Researcher: The target is C factor, a cell signaling protein from Rhodobacterales, possibly just one domain of it.

Target sequence: MKRILIFGNSGGIGAAIQKMCIAKGHSVSGLSRSQDGLDLSDENKIVSAIESLDGTFDQIFITTGALVVNAAEPEKTIRQFTSNSAIDQFVTNAVGPTLILKHIKRLIDKNSNCFIGVLSARVGSIGDNNLGGWYSYRAAKAALNQYIRTTAIEYARSFPNLTCVAIHPGTVKTNFTKKYLGRHPAVSPEDASKNILGLANSLKPESSGQFFDWDRKTVPW

Starting minibinder sequence: LEKLLPAKNGKEFEEKNKEKIKEFDELFDATYDIAMEMDLYVGDNFSSASKERQKAMKELMDVVYPIIREGYKIDSKLYDIIDSPN

In silico complex, binder last:
Amino acid sequence: MKRILIFGNSGGIGAAIQKMCIAKGHSVSGLSRSQDGLDLSDENKIVSAIESLDGTFDQIFITTGALVVNAAEPEKTIRQFTSNSAIDQFVTNAVGPTLILKHIKRLIDKNSNCFIGVLSARVGSIGDNNLGGWYSYRAAKAALNQYIRTTAIEYARSFPNLTCVAIHPGTVKTNFTKKYLGRHPAVSPEDASKNILGLANSLKPESSGQFFDWDRKTVPW
Amino acid sequence: LEKLLPAKNGKEFEEKNKEKIKEFDELFDATYDIAMEMDLYVGDNFSSASKERQKAMKELMDVVYPIIREGYKIDSKLYDIIDSPN
Repeated sequence: MKRILIFGNSGGIGAAIQKMCIAKGHSVSGLSRSQDGLDLSDENKIVSAIESLDGTFDQIFITTGALVVNAAEPEKTIRQFTSNSAIDQFVTNAVGPTLILKHIKRLIDKNSNCFIGVLSARVGSIGDNNLGGWYSYRAAKAALNQYIRTTAIEYARSFPNLTCVAIHPGTVKTNFTKKYLGRHPAVSPEDASKNILGLANSLKPESSGQFFDWDRKTVPW
Repeated sequence: LEKLLPAKNGKEFEEKNKEKIKEFDELFDATYDIAMEMDLYVGDNFSSASKERQKAMKELMDVVYPIIREGYKIDSKLYDIIDSPN
């Protein structure tokens, strides 16, 4: 039996991870905006939600994020780029998850293995960007990758058994992505959760600070 | 953008051609969504595909990326006129 913590457990991927972990007999704790006031734009609300948790966790999944923030669709041309929507994207998709990483430190047992998986996206890869567009979302996920990397480097000094990684879960059928899926097949939230749990069970601390897809392949920064 | 009306400045151009500009914006928007869907699919599936399928994916994106680049060229020309002071 493992102790599992899921940030964003009401979202598509987060809910699927929770369901699968419960079915495997694990102890699951979840935090969401609607149930626990987990507001990524407000550090005090992040702290308050985390304060409800006791003990340490074996696996922590940060499944938060949004393609559309405050009703702003992803930009397709430079003309659509605005300071406000870019800042909103950065807050929700980069800063918020990093504030979660900042405040879960007491939830990590330095004497045990711990996995932290943070959902990122392949579109955040600078090296893999050939299409362009989606200015603020791509930039926010790239920034998130840097925050995850930097946090993993620092935490390795205190938590030698920690694995903290960025994860591209694939193109997953959620409310978040359904607008952009068209007729091509996409991974179900259930399949994505299986893949993410596979990473959590197989990746070792030597992999900490890296960016993986669902198939355990590294994604270019 | 086949039949755009002439204008003395960008504001007048935009007003005179309002429906055609909207039509282009909607077409580009839809085209980008299709290109993004294809780009996501290829990104997720390329490395695990057979050599034959990898070749097909590469040929697909060799068509898709130029179409999007042409869309950006048209957008740039159109909005250079719209933003023109004269």

Modeller: However plausible they seem, all the structures and binding effects here are computed, not measured.

Researcher: The first design changes binder tyrosine 32 to lysine. This first-helix ring lies against the target's Lys76 and Leu131 through Trp134, and hydrogen-bonds to the Gly132 backbone. What happens?

Modeller: It is predicted to bind worse, so the starting design remains the incumbent. The lysine reaches only target Lys76, and binder Phe28 and Asp29 lose contacts too. A flexible, charged chain probably cannot fill the ring's place against the Leu131 loop.

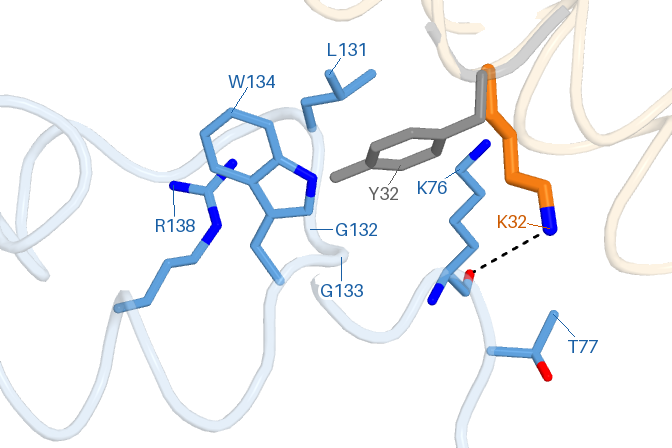
Tyrosine 32 to lysine near target Lys76 and Leu131 through Trp134, with the old side chain gray, the new one orange and target residues blue. Dashes in these pictures mark polar contacts in a single prediction; only those that persist from model to model count as bonds in the text.

Researcher: What about leucine 40 to methionine, in the same helix? The leucine only grazes target Val123 and Thr171.

Modeller: The prediction is essentially level, and leucine stays. Methionine just brushes Thr171, while binder Ser47 loses its hydrogen bond to target Lys217. Neither hydrophobic side chain seems to contribute much.

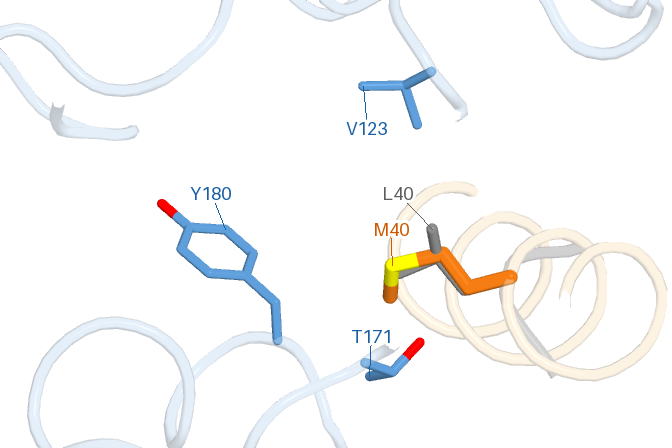
Leucine 40 to methionine, with target Val123, Thr171 and Tyr180.

Researcher: Next is methionine 36 to tryptophan. This first-helix methionine rests on target Leu131 and Trp134.

Modeller: That design underperforms in silico and is dropped. Tryptophan keeps both partners and adds target Val123, but the Ser47 bond to Lys217 disappears. The rigid ring may fit less comfortably than pliable methionine, despite touching more.

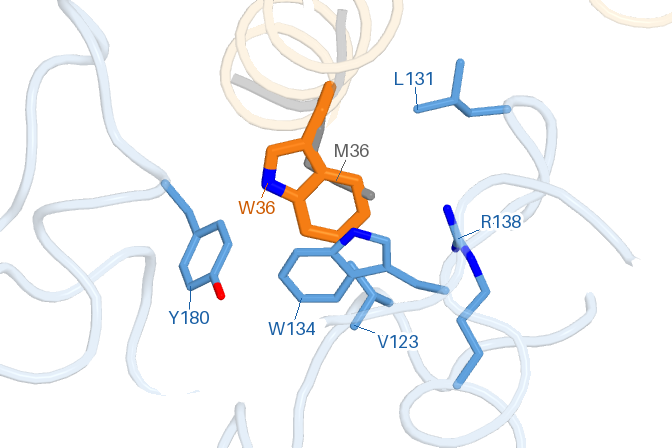
Methionine 36 to tryptophan, with target Val123, Leu131 and Trp134.

Researcher: And glutamate 2 to leucine? It sits in a binder loop with no lasting target contact.

Modeller: It comes out ahead in the prediction and becomes the incumbent. Leucine makes no lasting contact either, so the interface doesn't explain the gain.

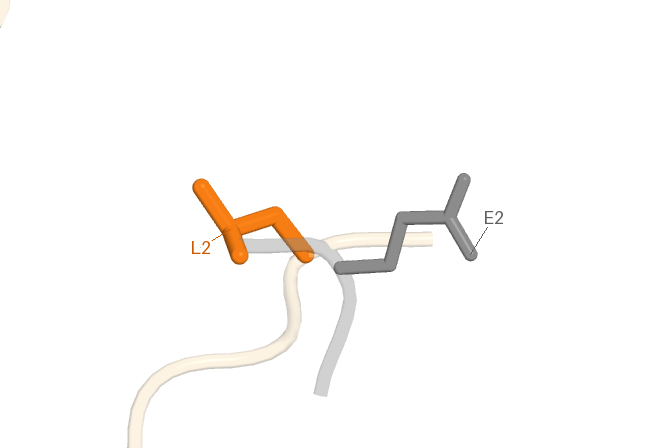
Glutamate 2 to leucine, with no target residue close enough to draw.

Researcher: In the binder's second helix, Tyr65 leans on target Asn130 and Leu131. How does tyrosine 65 to leucine fare?

Modeller: Predicted binding is about the same, so tyrosine remains. Leucine covers the same residues, suggesting that an aromatic ring is unnecessary here.

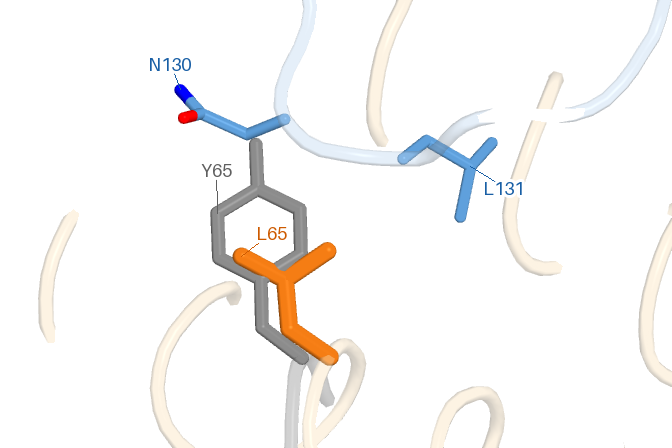
Tyrosine 65 to leucine, with target Asn130 and Leu131.

Researcher: A turn further along comes isoleucine 68 to methionine. The isoleucine touches target Leu131.

Modeller: The replacement is computed to be neutral and isn't kept. Methionine also meets Leu131, which apparently accepts either a branched or an unbranched hydrophobic neighbor.

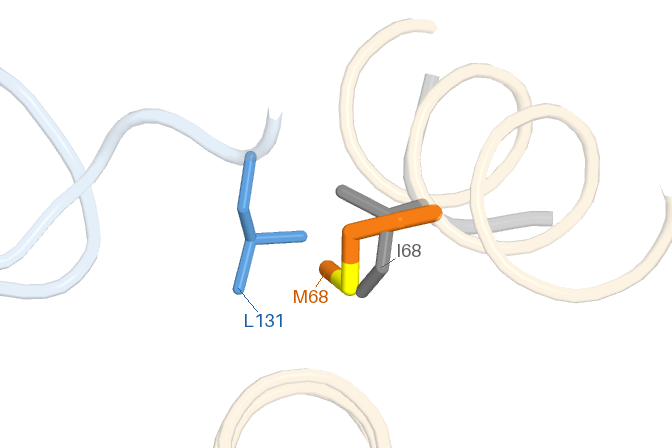
Isoleucine 68 to methionine, with target Leu131.

Researcher: What about tyrosine 72 to tryptophan, also in the second helix? The tyrosine hydrogen-bonds to the backbone of target Lys76 and lies against Thr77.

Modeller: This design is predicted to bind better and takes over as the incumbent. Tryptophan preserves those contacts and extends to target Gly132 and Gly133, while binder Arg69 gains a hydrogen bond to the Asn130 backbone. Glycines leave their backbone accessible, which probably suits a broad, flat ring that can still donate a hydrogen bond.

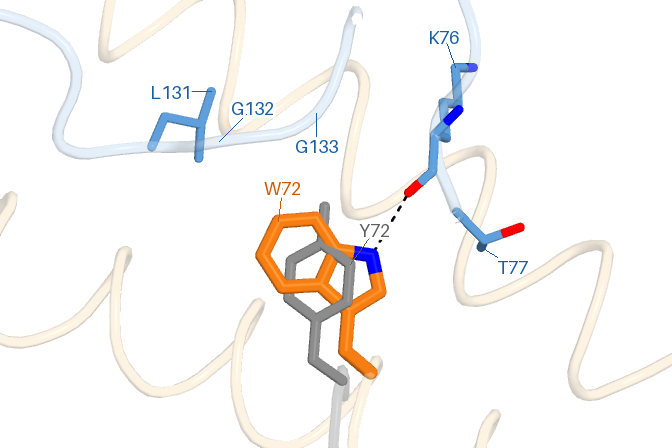
Tyrosine 72 to tryptophan, with target Lys76, Thr77, Gly132 and Gly133.

Researcher: Back in the first helix, Tyr41 sits against target Pro185. What does tyrosine 41 to histidine do?

Modeller: It finishes about even in the prediction, and tyrosine is retained. Histidine touches target His184 as well as Pro185, so either ring seems adequate.

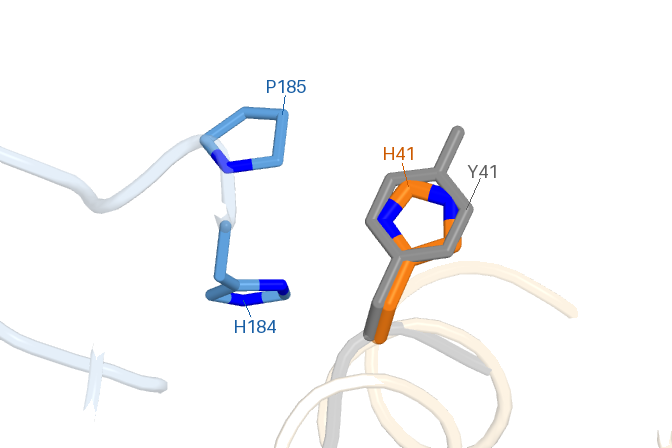
Tyrosine 41 to histidine, with target His184 and Pro185.

Researcher: The next design combines aspartate 25 to tryptophan, phenylalanine 28 to tyrosine, tyrosine 32 to alanine and tyrosine 79 to phenylalanine. Binder Asp25 skims target Arg79, and binder Tyr79 rests against it. Phe28 meets target Lys76 and Thr77, while Tyr32 spans Lys76 and the Leu131 loop.

Modeller: It falls far behind in the prediction and is discarded. The new rings at 25 and 79 contact target Arg79, and Tyr28 keeps its predecessor's partners. But Ala32 touches only Lys76, and binder Asp29 lets go of that lysine. Losing the Tyr32 ring is my main suspect, though the replacements can't be separated.

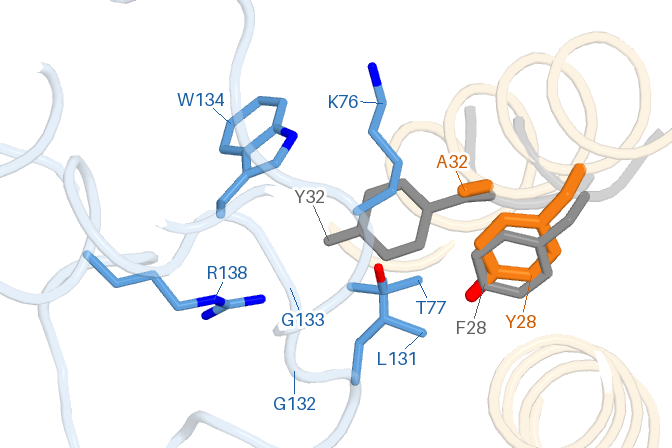
Tyrosine 32 to alanine and phenylalanine 28 to tyrosine, with target Lys76, Thr77 and Leu131 through Trp134.

Researcher: Now take aspartate 29 to alanine, tyrosine 32 to glutamate, tyrosine 65 to glutamine and arginine 69 to methionine. Asp29 forms a salt bridge with target Lys76, Tyr32 covers Lys76 and the Leu131 loop, Tyr65 touches Asn130 and Leu131, and Arg69 bonds to the Asn130 backbone.

Modeller: The combination is computed to be strongly unfavorable, so the incumbent stands. Glu32 takes over the Lys76 salt bridge but leaves the loop. Gln65 bonds to the Asn130 backbone, Met69 has no stable partner, and binder Phe28 loses its contacts. The new charge pair probably can't substitute for the ring, although the other replacements may share the blame.

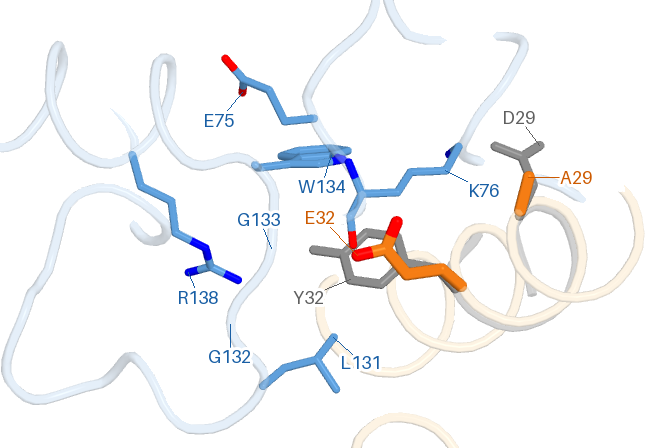
Tyrosine 32 to glutamate and aspartate 29 to alanine, with target Lys76 and Leu131 through Trp134.

Researcher: What about tyrosine 32 to leucine alone? The tyrosine contacts target Lys76, Leu131, Gly133 and Trp134, and bonds to the Gly132 backbone.

Modeller: It is predicted to bind much worse, and tyrosine stays. Leucine touches only Lys76, and binder Phe28 again comes away from the target. Hydrophobicity alone seems insufficient: the position probably needs tyrosine's reach, flat face or hydroxyl.

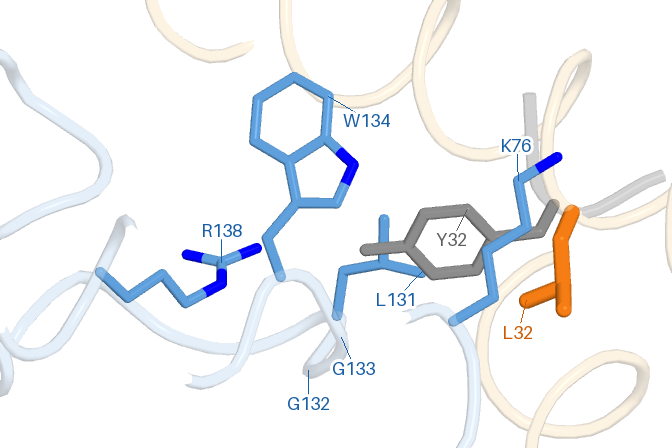
Tyrosine 32 to leucine, with target Lys76 and Leu131 through Trp134.

Researcher: Another design has proline 6 to asparagine, aspartate 29 to serine, isoleucine 34 to alanine and lysine 77 to leucine. Asp29 holds target Lys76 through packing, a salt bridge and a backbone hydrogen bond. The others, in a loop, the first helix and the second helix respectively, have no persistent target contact.

Modeller: It outperforms the incumbent in silico, and all four replacements carry forward. Ser29 hydrogen-bonds to Lys76, while the rest still make no lasting contact. The salt bridge at 29 appears dispensable, perhaps because binder Asp33 also pairs with Lys76. The contacts don't explain the gain, and no single replacement can claim it.

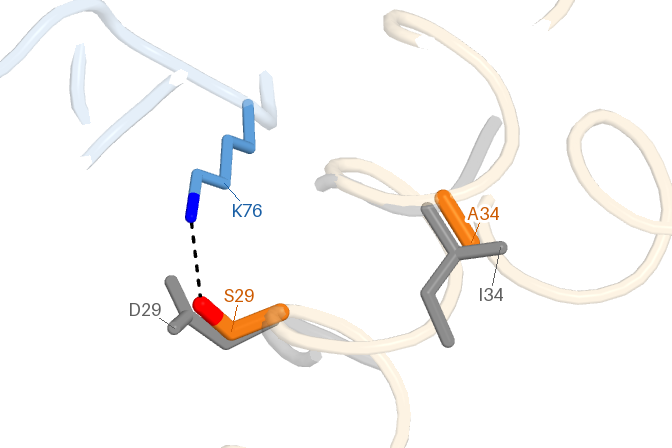
Aspartate 29 to serine and isoleucine 34 to alanine, with target Lys76.

Researcher: Next come aspartate 25 to glutamate, leucine 40 to methionine, proline 66 to glutamate and tryptophan 72 to tyrosine. Asp25 now forms a salt bridge with target Arg79, Leu40 grazes Val123 and Thr171, and Pro66 has no stable partner. Trp72 bonds to the Lys76 backbone and covers Thr77 and Gly132.

Modeller: This one comes out behind in the prediction and is set aside. Glu25 keeps the bridge, Met40 meets Thr171, and Glu66 makes no lasting contact. Tyr72 bonds to the Lys76 and Gly133 backbones but leaves Gly132, and binder Arg69 loses its bond to Asn130. That fits the earlier preference for tryptophan, without isolating the cause.

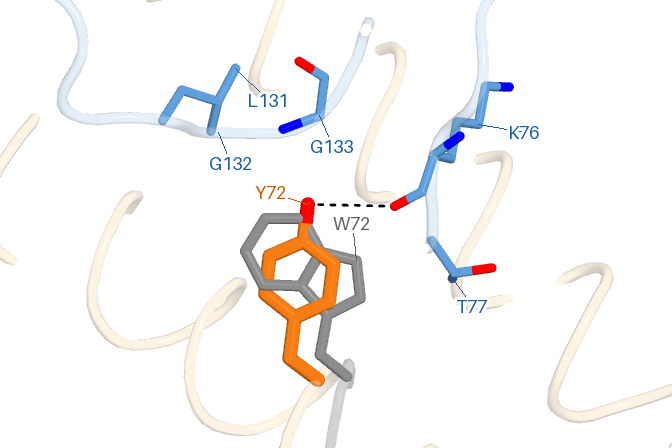
Tryptophan 72 to tyrosine, with target Lys76, Thr77, Gly132 and Gly133.

Researcher: How about tyrosine 65 to asparagine? The tyrosine still rests on target Asn130 and Leu131.

Modeller: There is no clear change in silico, so tyrosine remains. Asparagine only skims those residues, while binder Trp72 picks up target Gly133. With leucine also tolerated, packing at 65 seems to matter little.

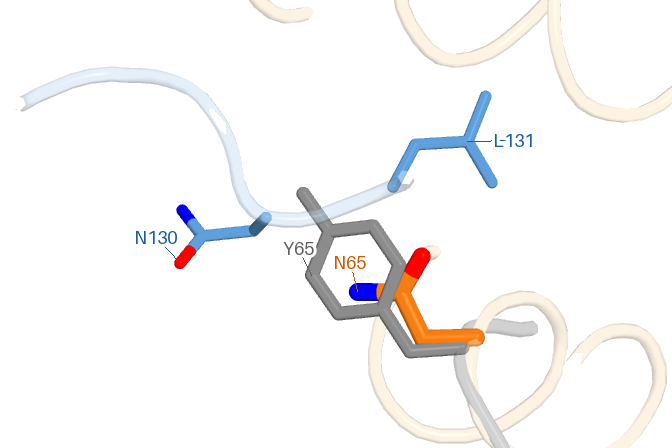
Tyrosine 65 to asparagine, with target Asn130 and Leu131.

Researcher: And glutamate 37 to lysine? This first-helix glutamate touches target Leu181, Gly182 and His184, and hydrogen-bonds to the Arg183 and His184 backbones.

Modeller: It is predicted to bind about as well, and the incumbent is unchanged. Lysine gives up the hydrogen bonds but lies along target Tyr180, Leu181 and His184. Packing by its long chain may compensate for the lost bonds.

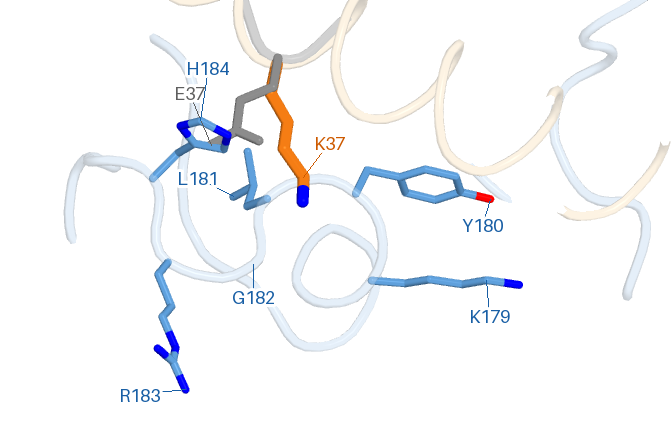
Glutamate 37 to lysine, with target Tyr180 through His184.

Researcher: Consider phenylalanine 28 to valine, glutamate 37 to aspartate, aspartate 39 to serine and tyrosine 79 to arginine. Phe28 contacts target Lys76 and Thr77, Glu37 holds the stretch from Leu181 to His184, Asp39 touches Leu131, and binder Tyr79 lies on target Arg79.

Modeller: The design underperforms badly in silico and isn't kept. Val28 loses steady contact, Asp37 trades its partners for target Phe176, and Ser39 scarcely reaches Leu131. The binder's new arginine sits close to target Arg79. Shortened side chains and charge repulsion could both contribute.

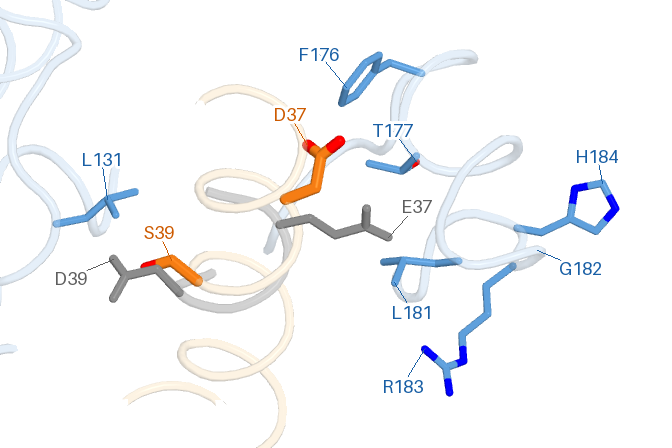
Glutamate 37 to aspartate and aspartate 39 to serine, with target Leu131, Phe176 and Leu181 through His184.

Researcher: What about phenylalanine 28 to arginine, methionine 36 to phenylalanine, leucine 40 to phenylalanine and aspartate 44 to glutamate? Phe28 meets target Lys76 and Thr77, Met36 meets Leu131 and Trp134, and Leu40 brushes Val123 and Thr171. Asp44 forms a salt bridge with Arg122, bonds to His168 and Thr171, and touches Trp214.

Modeller: The set is computed to be unfavorable, so the incumbent holds. Arg28 brings positive charge near target Arg79. Both new phenylalanines pack against Val123, with Phe40 also reaching His168, Thr171 and His184. Glu44 keeps the salt bridge but swaps the Thr171 bond for one to Trp214. Repulsion or crowding may outweigh the added packing, though neither is isolated.

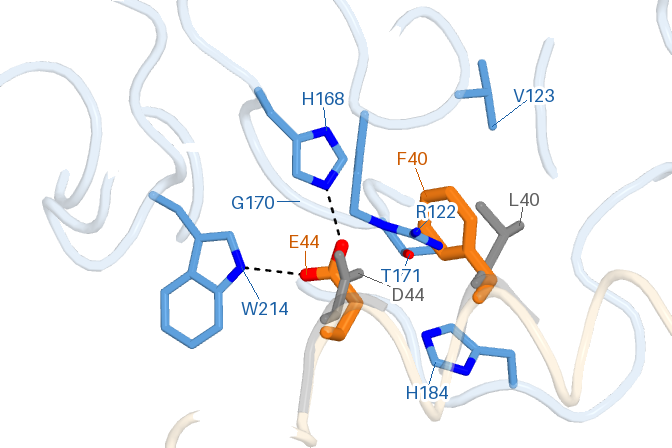
Aspartate 44 to glutamate and leucine 40 to phenylalanine, with target Arg122, Val123, His168, Thr171 and Trp214.

Researcher: Which design is best overall?

Modeller: The one carrying Leu2, Asn6, Ser29, Ala34, Trp72 and Leu77. It is predicted to bind far better than the start, with a confidently modelled interface.

Final sequence: LLKLLNAKNGKEFEEKNKEKIKEFDELFSATYDAAMEMDLYVGDNFSSASKERQKAMKELMDVVYPIIREGWKIDSLLYDIIDSPN

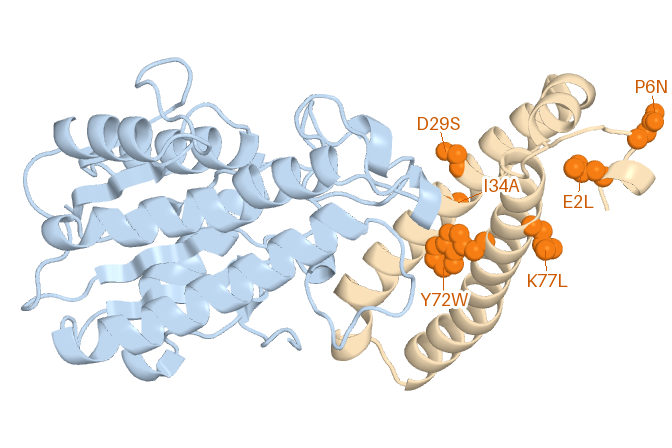
The final complex, with the target pale blue, the binder pale orange and side chains that differ from the start as orange spheres.

Researcher: So what does this target want from a binder?

Modeller: The predictions favor aromatic rings that also donate hydrogen bonds, set between target Lys76 and the Leu131 to Trp134 loop. That means tyrosine at binder position 32, where every replacement loses the loop, and tryptophan at 72. Beside them, flexible methionine is preferred to tryptophan at 36.

The best model also has Phe28 against target Lys76 and Thr77, and binder carboxylates facing the target's positive charges: Asp33 at Lys76, Asp25 and Asp75 at Arg79, and Asp44 at Arg122. None of these is changed alone, so their importance is less certain. Binder positions 37, 40, 41, 65 and 68 tolerate the single replacements tried, and serine serves at 29.

The predictions argue against giving up the ring at 32, against adding bulk merely to touch more of the target and, more tentatively, against placing positive charge near target Arg79.